# Shaping an antibody Fv against a Bacteroidota regulatory protein

The target is a regulatory protein from Bacteroidota, or possibly one domain of it: MNYRIKEVCRRKGLMMKDLAEKLGMTEVGLSKSLNGNPTVSRLEEIAKVLDVDFMELFEREDGTITCPNCGKKFKMMD

The starting Fv has these chains: VH: EVKLVESGGDLVKPGGSLKLSCAASGFTFSSYFMSWVRQTPDKRLEWVATINRDGSYTYYPDSVKGRFTISRDNAKNTLYLQIDSLKSEDTAIYFCARNGDAPEMEYWGQGTSVTVSS VL: DIVMTQSPATLSVTPGDRVSLSCRASQTIDAFLHWYQQKSHESPRLLIKFADELESGIPSRFSGSGSGSDFTLSINSVEPEDVGVYYCQNGFSLPVTFGGGTKLEIK

Folding the sequences together gives this model.
């Protein structure tokens, strides 16, 4: 699965180091969590800390969402 | 050799205050997150505070939030824990610990004893 | 808060026995589980981090396994110096929480 956490951090003016510290861990600890298959619970925590909707962790900046299973892009309507 | 030495534990009355210290040596103190963990008389371990490398972030469980303040002086290689509004449930041995990456407690001091007694 | 439940509370063994200590988390914590040993009148000592990574200087008779919410610390041949209390710790999310411990003793 592809996760856009670094891109969302950049958009919020944060480094991955800043995210790790908000979560109470080192950059190495966060990398270890993300290089595996992070749980939905981990991703929800990250979305909360970054103050974004959970689905933005899978979304391109142009307003499309990439399906994590198939790679297809969808445009959010309305 | 990594060494952590706690001090400042005492017998205090409920409502009182106490400041604990932890002297660190054998490693670059400013490069590590640090924690306080206490062991209550029933031998349970309870995390009570963590501080990041430069002290810009501090972390507490709800049970002590607002009463405990963790701080560090990187120039003196010393970690502190200020404990205010002491309660009987704060009676414990308080350990200083150096954190690893997530956040395991890699090294522990010998502990300092705090007794809260009316 | 993630509740860590350890079993059994006490385990009495003979030297040379194989033993397993259980730790269960109230929700998935991936492999973010750490194990500590505390001998009588000593501070806790880190044994295993991230469920299965043995710390430097810890005897190879110790091992860890598990992922998600169910974890095991194993000692493949208990020695008399292994007497003590073993604690597991959630390293997944704040607050940091510990299990209630398993006391290992020799018959």

The site includes target helix residues K17, E21 to L23, V28, G29, K32, S33, S41, R42 and E45, together with loop residues G24 to T26 and T39. The heavy variable domain (VH) faces the stretch from E21 to V28, while the light variable domain (VL) covers K32, S33, T39 and R42.

Numbering runs sequentially along each chain, without an antibody numbering scheme. Residues marked VH or VL belong to the binder, and all others to the target. Each trial is compared with the parent sequence, meaning the best design up to that point. All structures and binding effects here are computed, and none is measured.

## The CDR loops around the site

Trial 1 makes the swaps VH D101G + P103I in CDR-H3. VH D101 hydrogen-bonds to T26 through both backbone and side chain and rests against T26 and V28, while VH P103 only grazes G24. The pair is predicted to impair binding severely, and the parent sequence stays. The variant has no reliable docked position, so its contacts cannot be read. Removing both an anchoring side chain and a rigid proline may leave the loop poorly organized.

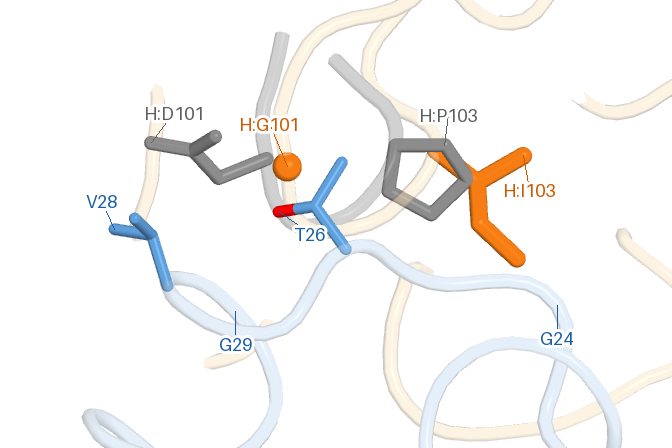
VH D101G + P103I beside target G24, T26, V28 and G29, with old side chains in gray, new ones in orange and target residues in blue. Only one of the repeated predictions is pictured each time, with dashes for its possible hydrogen bonds; the discussion ignores those that don't recur across predictions.

Trial 2 turns to VL I29V + S93T. VL I29, in CDR-L1, has no lasting contact with the target, and VL S93, in CDR-L3, just reaches E45. The modelled interface improves, and both swaps enter the parent sequence. VL T93 now hydrogen-bonds to E45, and VL D30 settles against T39, although VL V29 itself stays out of contact. Threonine's branch may hold its hydroxyl toward the carboxylate, but an indirect contribution from the valine is also possible.

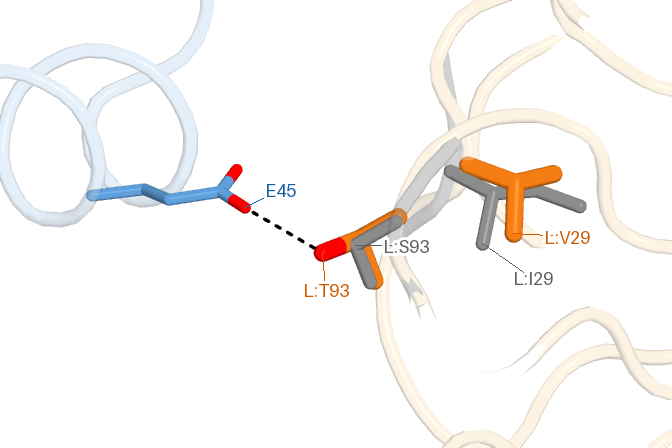
VL I29V + S93T, shown with target E45.

Trial 3 combines VH Y57L + VL A31F. VH Y57, in CDR-H2, lies against E21 and K22, whereas VL A31, in CDR-L1, makes no steady contact. The combination is predicted to be beneficial and is carried forward. VH L57 keeps only the E21 contact, and VL F31 joins VL F32 and VL F50 around K32. Aromatic rings suit lysine's long aliphatic stem and charged tip, which offers a plausible reason, though neither swap is tested alone.

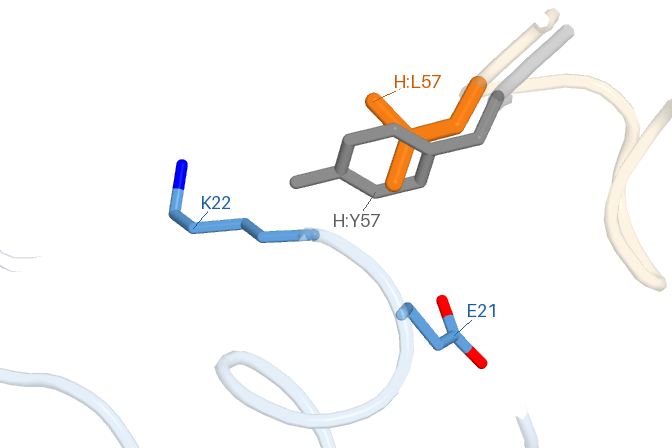
VH Y57L next to target E21 and K22.

## VH and the target stretch from E21 to T26

Trial 4 is the single swap VH P103K, replacing the proline that skims G24. It is predicted to improve binding, so the lysine joins the parent sequence. VH K103 hydrogen-bonds to the L23 backbone and lies along G24, which VH F33 now also touches. VH R53 ends up near the like-charged K17. The gain probably comes from a side chain that can cover the exposed glycine while offering its amino group to a backbone carbonyl.

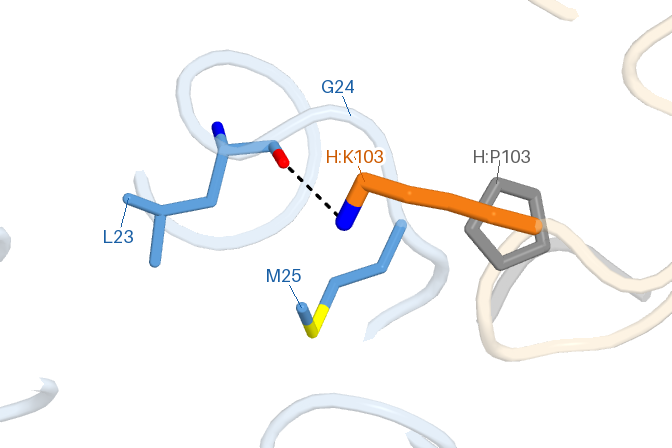
VH P103K with target L23, G24 and M25.

Trial 5 pairs VH L57H + K103F, exchanging the leucine against E21 and the lysine that engages L23 and G24. The modelled interface deteriorates sharply, and neither swap is kept. VH F103 covers G24 and M25 but cannot donate a side-chain hydrogen bond. VH H57 hardly reaches E21, and that glutamate also loses its contact with VH F33 and its hydrogen bond with VH N52. The new nonpolar contact apparently fails to offset these losses.

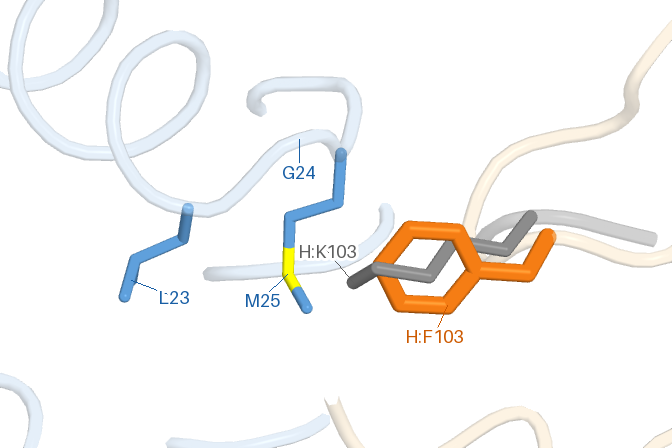
VH K103F beside target L23, G24 and M25.

Trial 6 tests VH F33Y + R53M. VH F33, in CDR-H1, spreads over E21, G24, M25 and T26. VH R53, in CDR-H2, forms a salt bridge with E21 while sitting close to K17. Together the swaps are predicted to be deleterious and are dropped. VH Y33 gains a hydrogen bond to the M25 backbone but leaves E21, and VH M53 merely brushes T26. A looser hold on E21 may be responsible, though either swap could cause the decline.

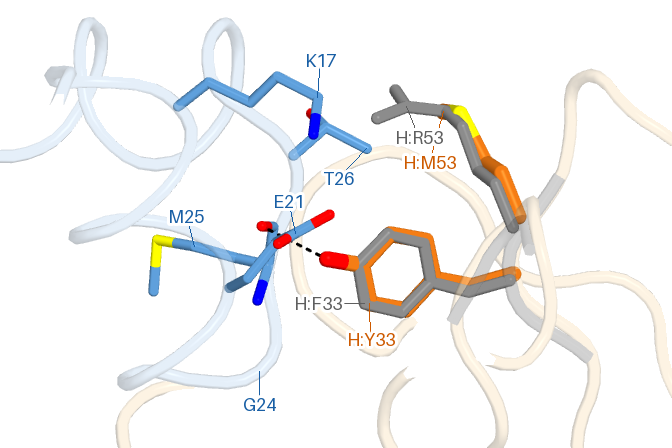
VH F33Y + R53M among target K17, E21, G24, M25 and T26.

Trial 7 changes that arginine alone with VH R53P, removing the charge near E21 and K17. The swap is predicted to be neutral, and the parent sequence is unchanged. VH P53 makes only glancing contact with E21. The salt bridge therefore seems to add little overall, perhaps because repulsion from K17 offsets it.

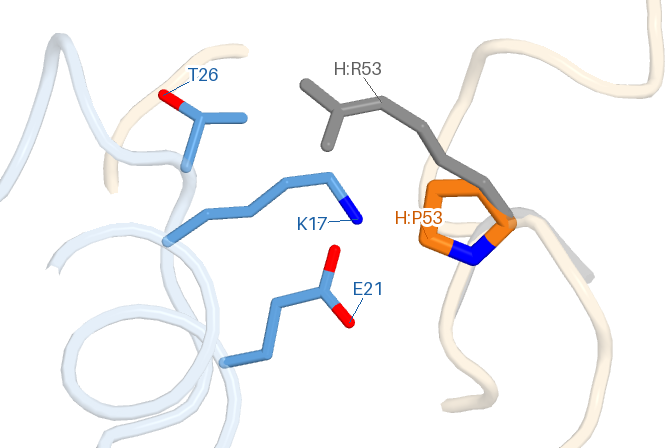
VH R53P with target K17, E21 and T26.

Trial 8, VH K103L, replaces the lysine bonded to L23 and lying on G24. Leucine is predicted to impair binding and is not adopted. It loses the hydrogen bond and scarcely meets G24. This isolated swap suggests that a shorter, purely hydrophobic side chain is a poor match for the exposed backbone here.

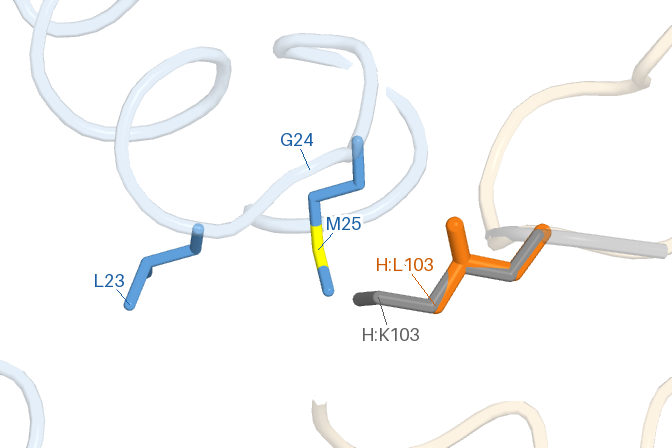
VH K103L near target L23, G24 and M25.

## The aromatic contacts of VL and VH

Trial 9 introduces VL F50I + F92E. VL F50, in CDR-L2, leans on K32. VL F92, in CDR-L3, rests on S41 and R42 and hydrogen-bonds to R42 through its backbone. The pair is predicted to be strongly deleterious, so both phenylalanines stay. VL I50 still touches K32, and VL E92 keeps the backbone bond while adding a salt bridge to R42 and a hydrogen bond to T39.

However, VL D30 leaves T39, VL F31 leaves K32, VL T93 loses its bond to E45, and VH K103 approaches the like-charged R42. One or both rings probably help seat VL as a whole, and attractive new polar contacts do not make up for that.

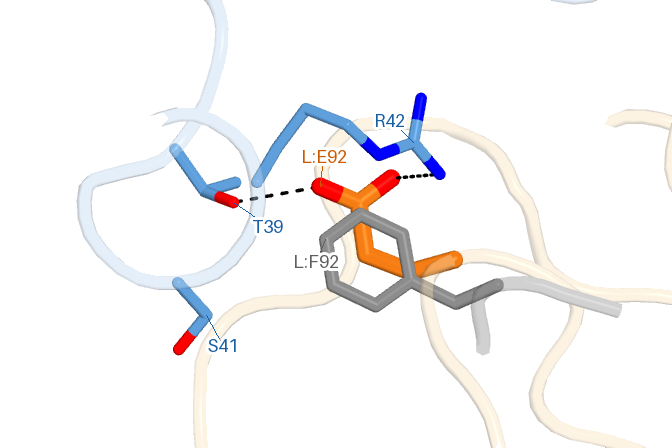
VL F92E with target T39, S41 and R42.

Trial 10 applies VH F33V + Y59E. VH F33 spans E21 and G24 to T26, while VH Y59, in CDR-H2, hydrogen-bonds to the E21 backbone and covers G24. The modelled interface deteriorates greatly, and the parent sequence stands. Neither new residue holds a steady contact, and VH K103 again sits near R42. Valine is probably too short to replace the ring, and glutamate brings negative charge toward E21 without tyrosine's hydrogen-bond donor.

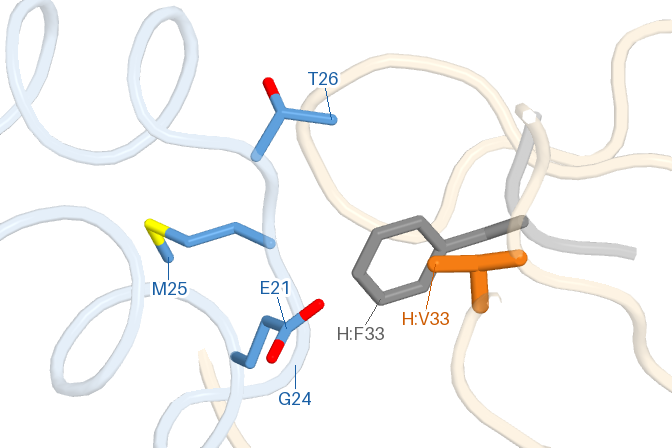
VH F33V facing target E21, G24, M25 and T26.

## CDR-H2, CDR-H3 and the neighboring VL loops

Trial 11 consists of VH D101G + VL T93R. The aspartate grips T26 and touches V28, and the threonine bonds to E45. The swaps are predicted to impair binding and are set aside. VL R93 forms a salt bridge with E45 and hydrogen-bonds to S41, but VH G101 retains only the backbone-to-backbone bond with T26. The thinner contact there is a likely cause, although a cost from the arginine cannot be excluded.

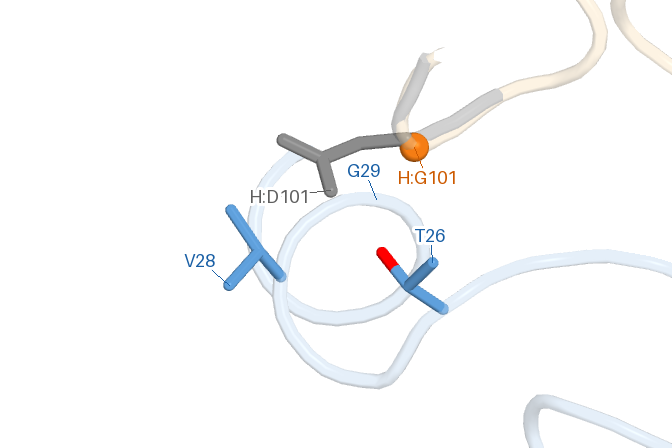
VH D101G beside target T26, V28 and G29.

Trial 12 uses VH R53K to put a different positive residue in place of the arginine between E21 and K17. Predicted binding is essentially unchanged, and the parent sequence keeps arginine. VH K53 makes no salt bridge and only skims T26, while VH Y59 gains contact with E21. As with proline, losing this salt bridge appears to cost little.

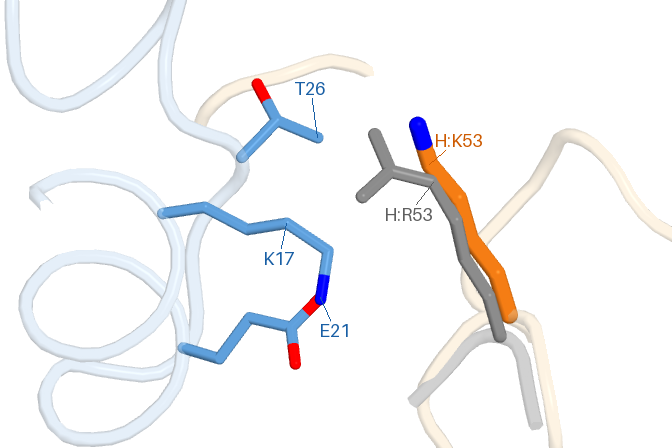
VH R53K with target K17, E21 and T26.

Trial 13 makes VH R53K + K103R, altering the residues that bond to E21 and to the L23 backbone. This variant is predicted to be deleterious and is not retained. VH K53 has no steady contact. VH R103 preserves the L23 bond, but it no longer lies on G24 and comes close to R42, while VL F92 loses S41. Since VH R53K alone is predicted to be neutral, VH R103 is the likelier cause. The hydrogen bond seems insufficient without a good fit and distance from like charge.

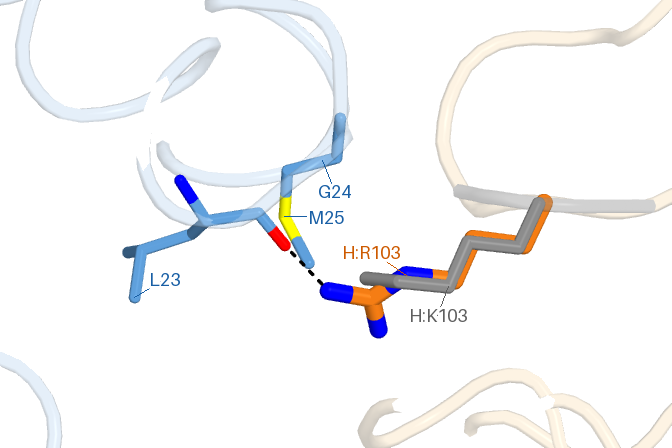
VH K103R near target L23, G24 and M25.

In trial 14, VH K103S + VL D30S shortens the lysine at L23 and G24 and the aspartate against T39. The modelled interface deteriorates, leaving the parent sequence in place. The serines only graze G24 and T39, respectively, and the L23 bond disappears. VH F33 also loses G24, and VL F92 loses S41. Serine can donate a hydrogen bond but probably lacks the reach needed here.

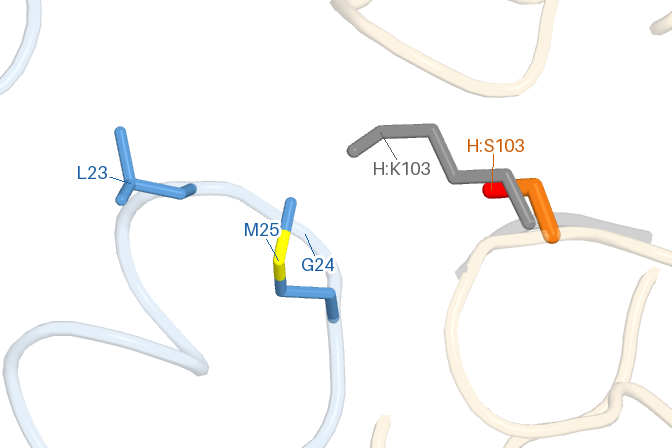
VH K103S with target L23, G24 and M25.

Trial 15 tries VH G100E + VL L94V. VH G100, in CDR-H3, lightly touches T26, and VL L94, in CDR-L3, lightly touches L23 and G24. The pair is predicted to impair binding and is discarded. VH E100 still only brushes T26, VL V94 falls out of contact, and VH F33 loses T26. The small changes at the swapped positions do not clearly explain the result, though the loop may need glycine's flexibility.

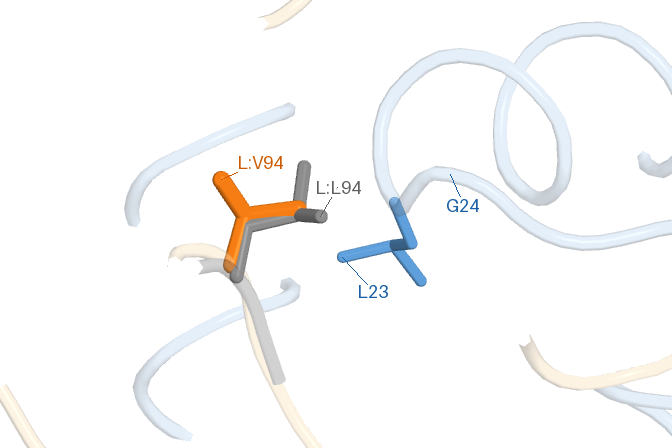
VL L94V beside target L23 and G24.

## The assembled interface

The best design is the one from trial 4, carrying VH Y57L + P103K and VL I29V + A31F + S93T. It is predicted to bind far better than the starting Fv, and its interface is modelled with confidence.

Its sequences are: VH: EVKLVESGGDLVKPGGSLKLSCAASGFTFSSYFMSWVRQTPDKRLEWVATINRDGSLTYYPDSVKGRFTISRDNAKNTLYLQIDSLKSEDTAIYFCARNGDAKEMEYWGQGTSVTVSS VL: DIVMTQSPATLSVTPGDRVSLSCRASQTVDFFLHWYQQKSHESPRLLIKFADELESGIPSRFSGSGSGSDFTLSINSVEPEDVGVYYCQNGFTLPVTFGGGTKLEIK

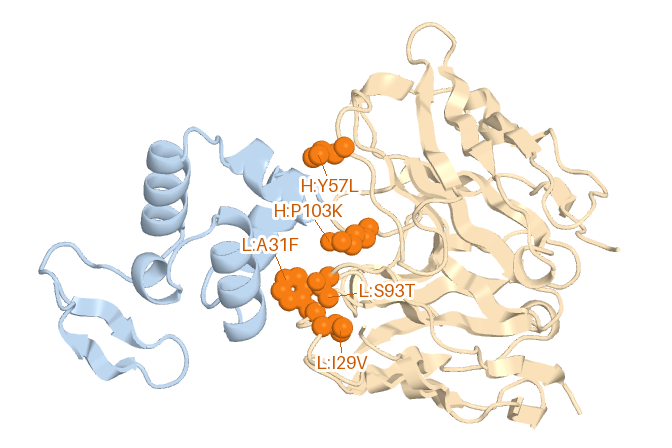
The whole final complex, with the target in pale blue, the binder in pale orange and side chains that differ from the start as orange spheres.

On the VH side, the predictions favor covering the target's E21 to T26 stretch with the aromatic VH F33 and VH Y59, supported by VH N52 and VH L57 at E21 and VH D101 at T26. The clearest single preference is lysine at VH 103, which both bonds to the L23 backbone and lies on G24. VH 53 tolerates proline or lysine despite losing its salt bridge.

On the VL side, they favor aromatic rings at VL 31, 32 and 50 around K32, with VL E53 supplying the opposite charge. VL F92 covers S41 and R42, VL D30 meets T39, and the hydroxyl of VL T93 pairs with E45. Most of these preferences come from paired swaps or unchanged contacts, so they are less certain position by position.

The predictions argue against trading the contacting rings for small or acidic residues, stripping the side chain from VH 101, or placing hydrophobic, short or bulkier cationic residues at VH 103. They also caution against accepting a new salt bridge or hydrogen bond when the surrounding contacts are lost with it.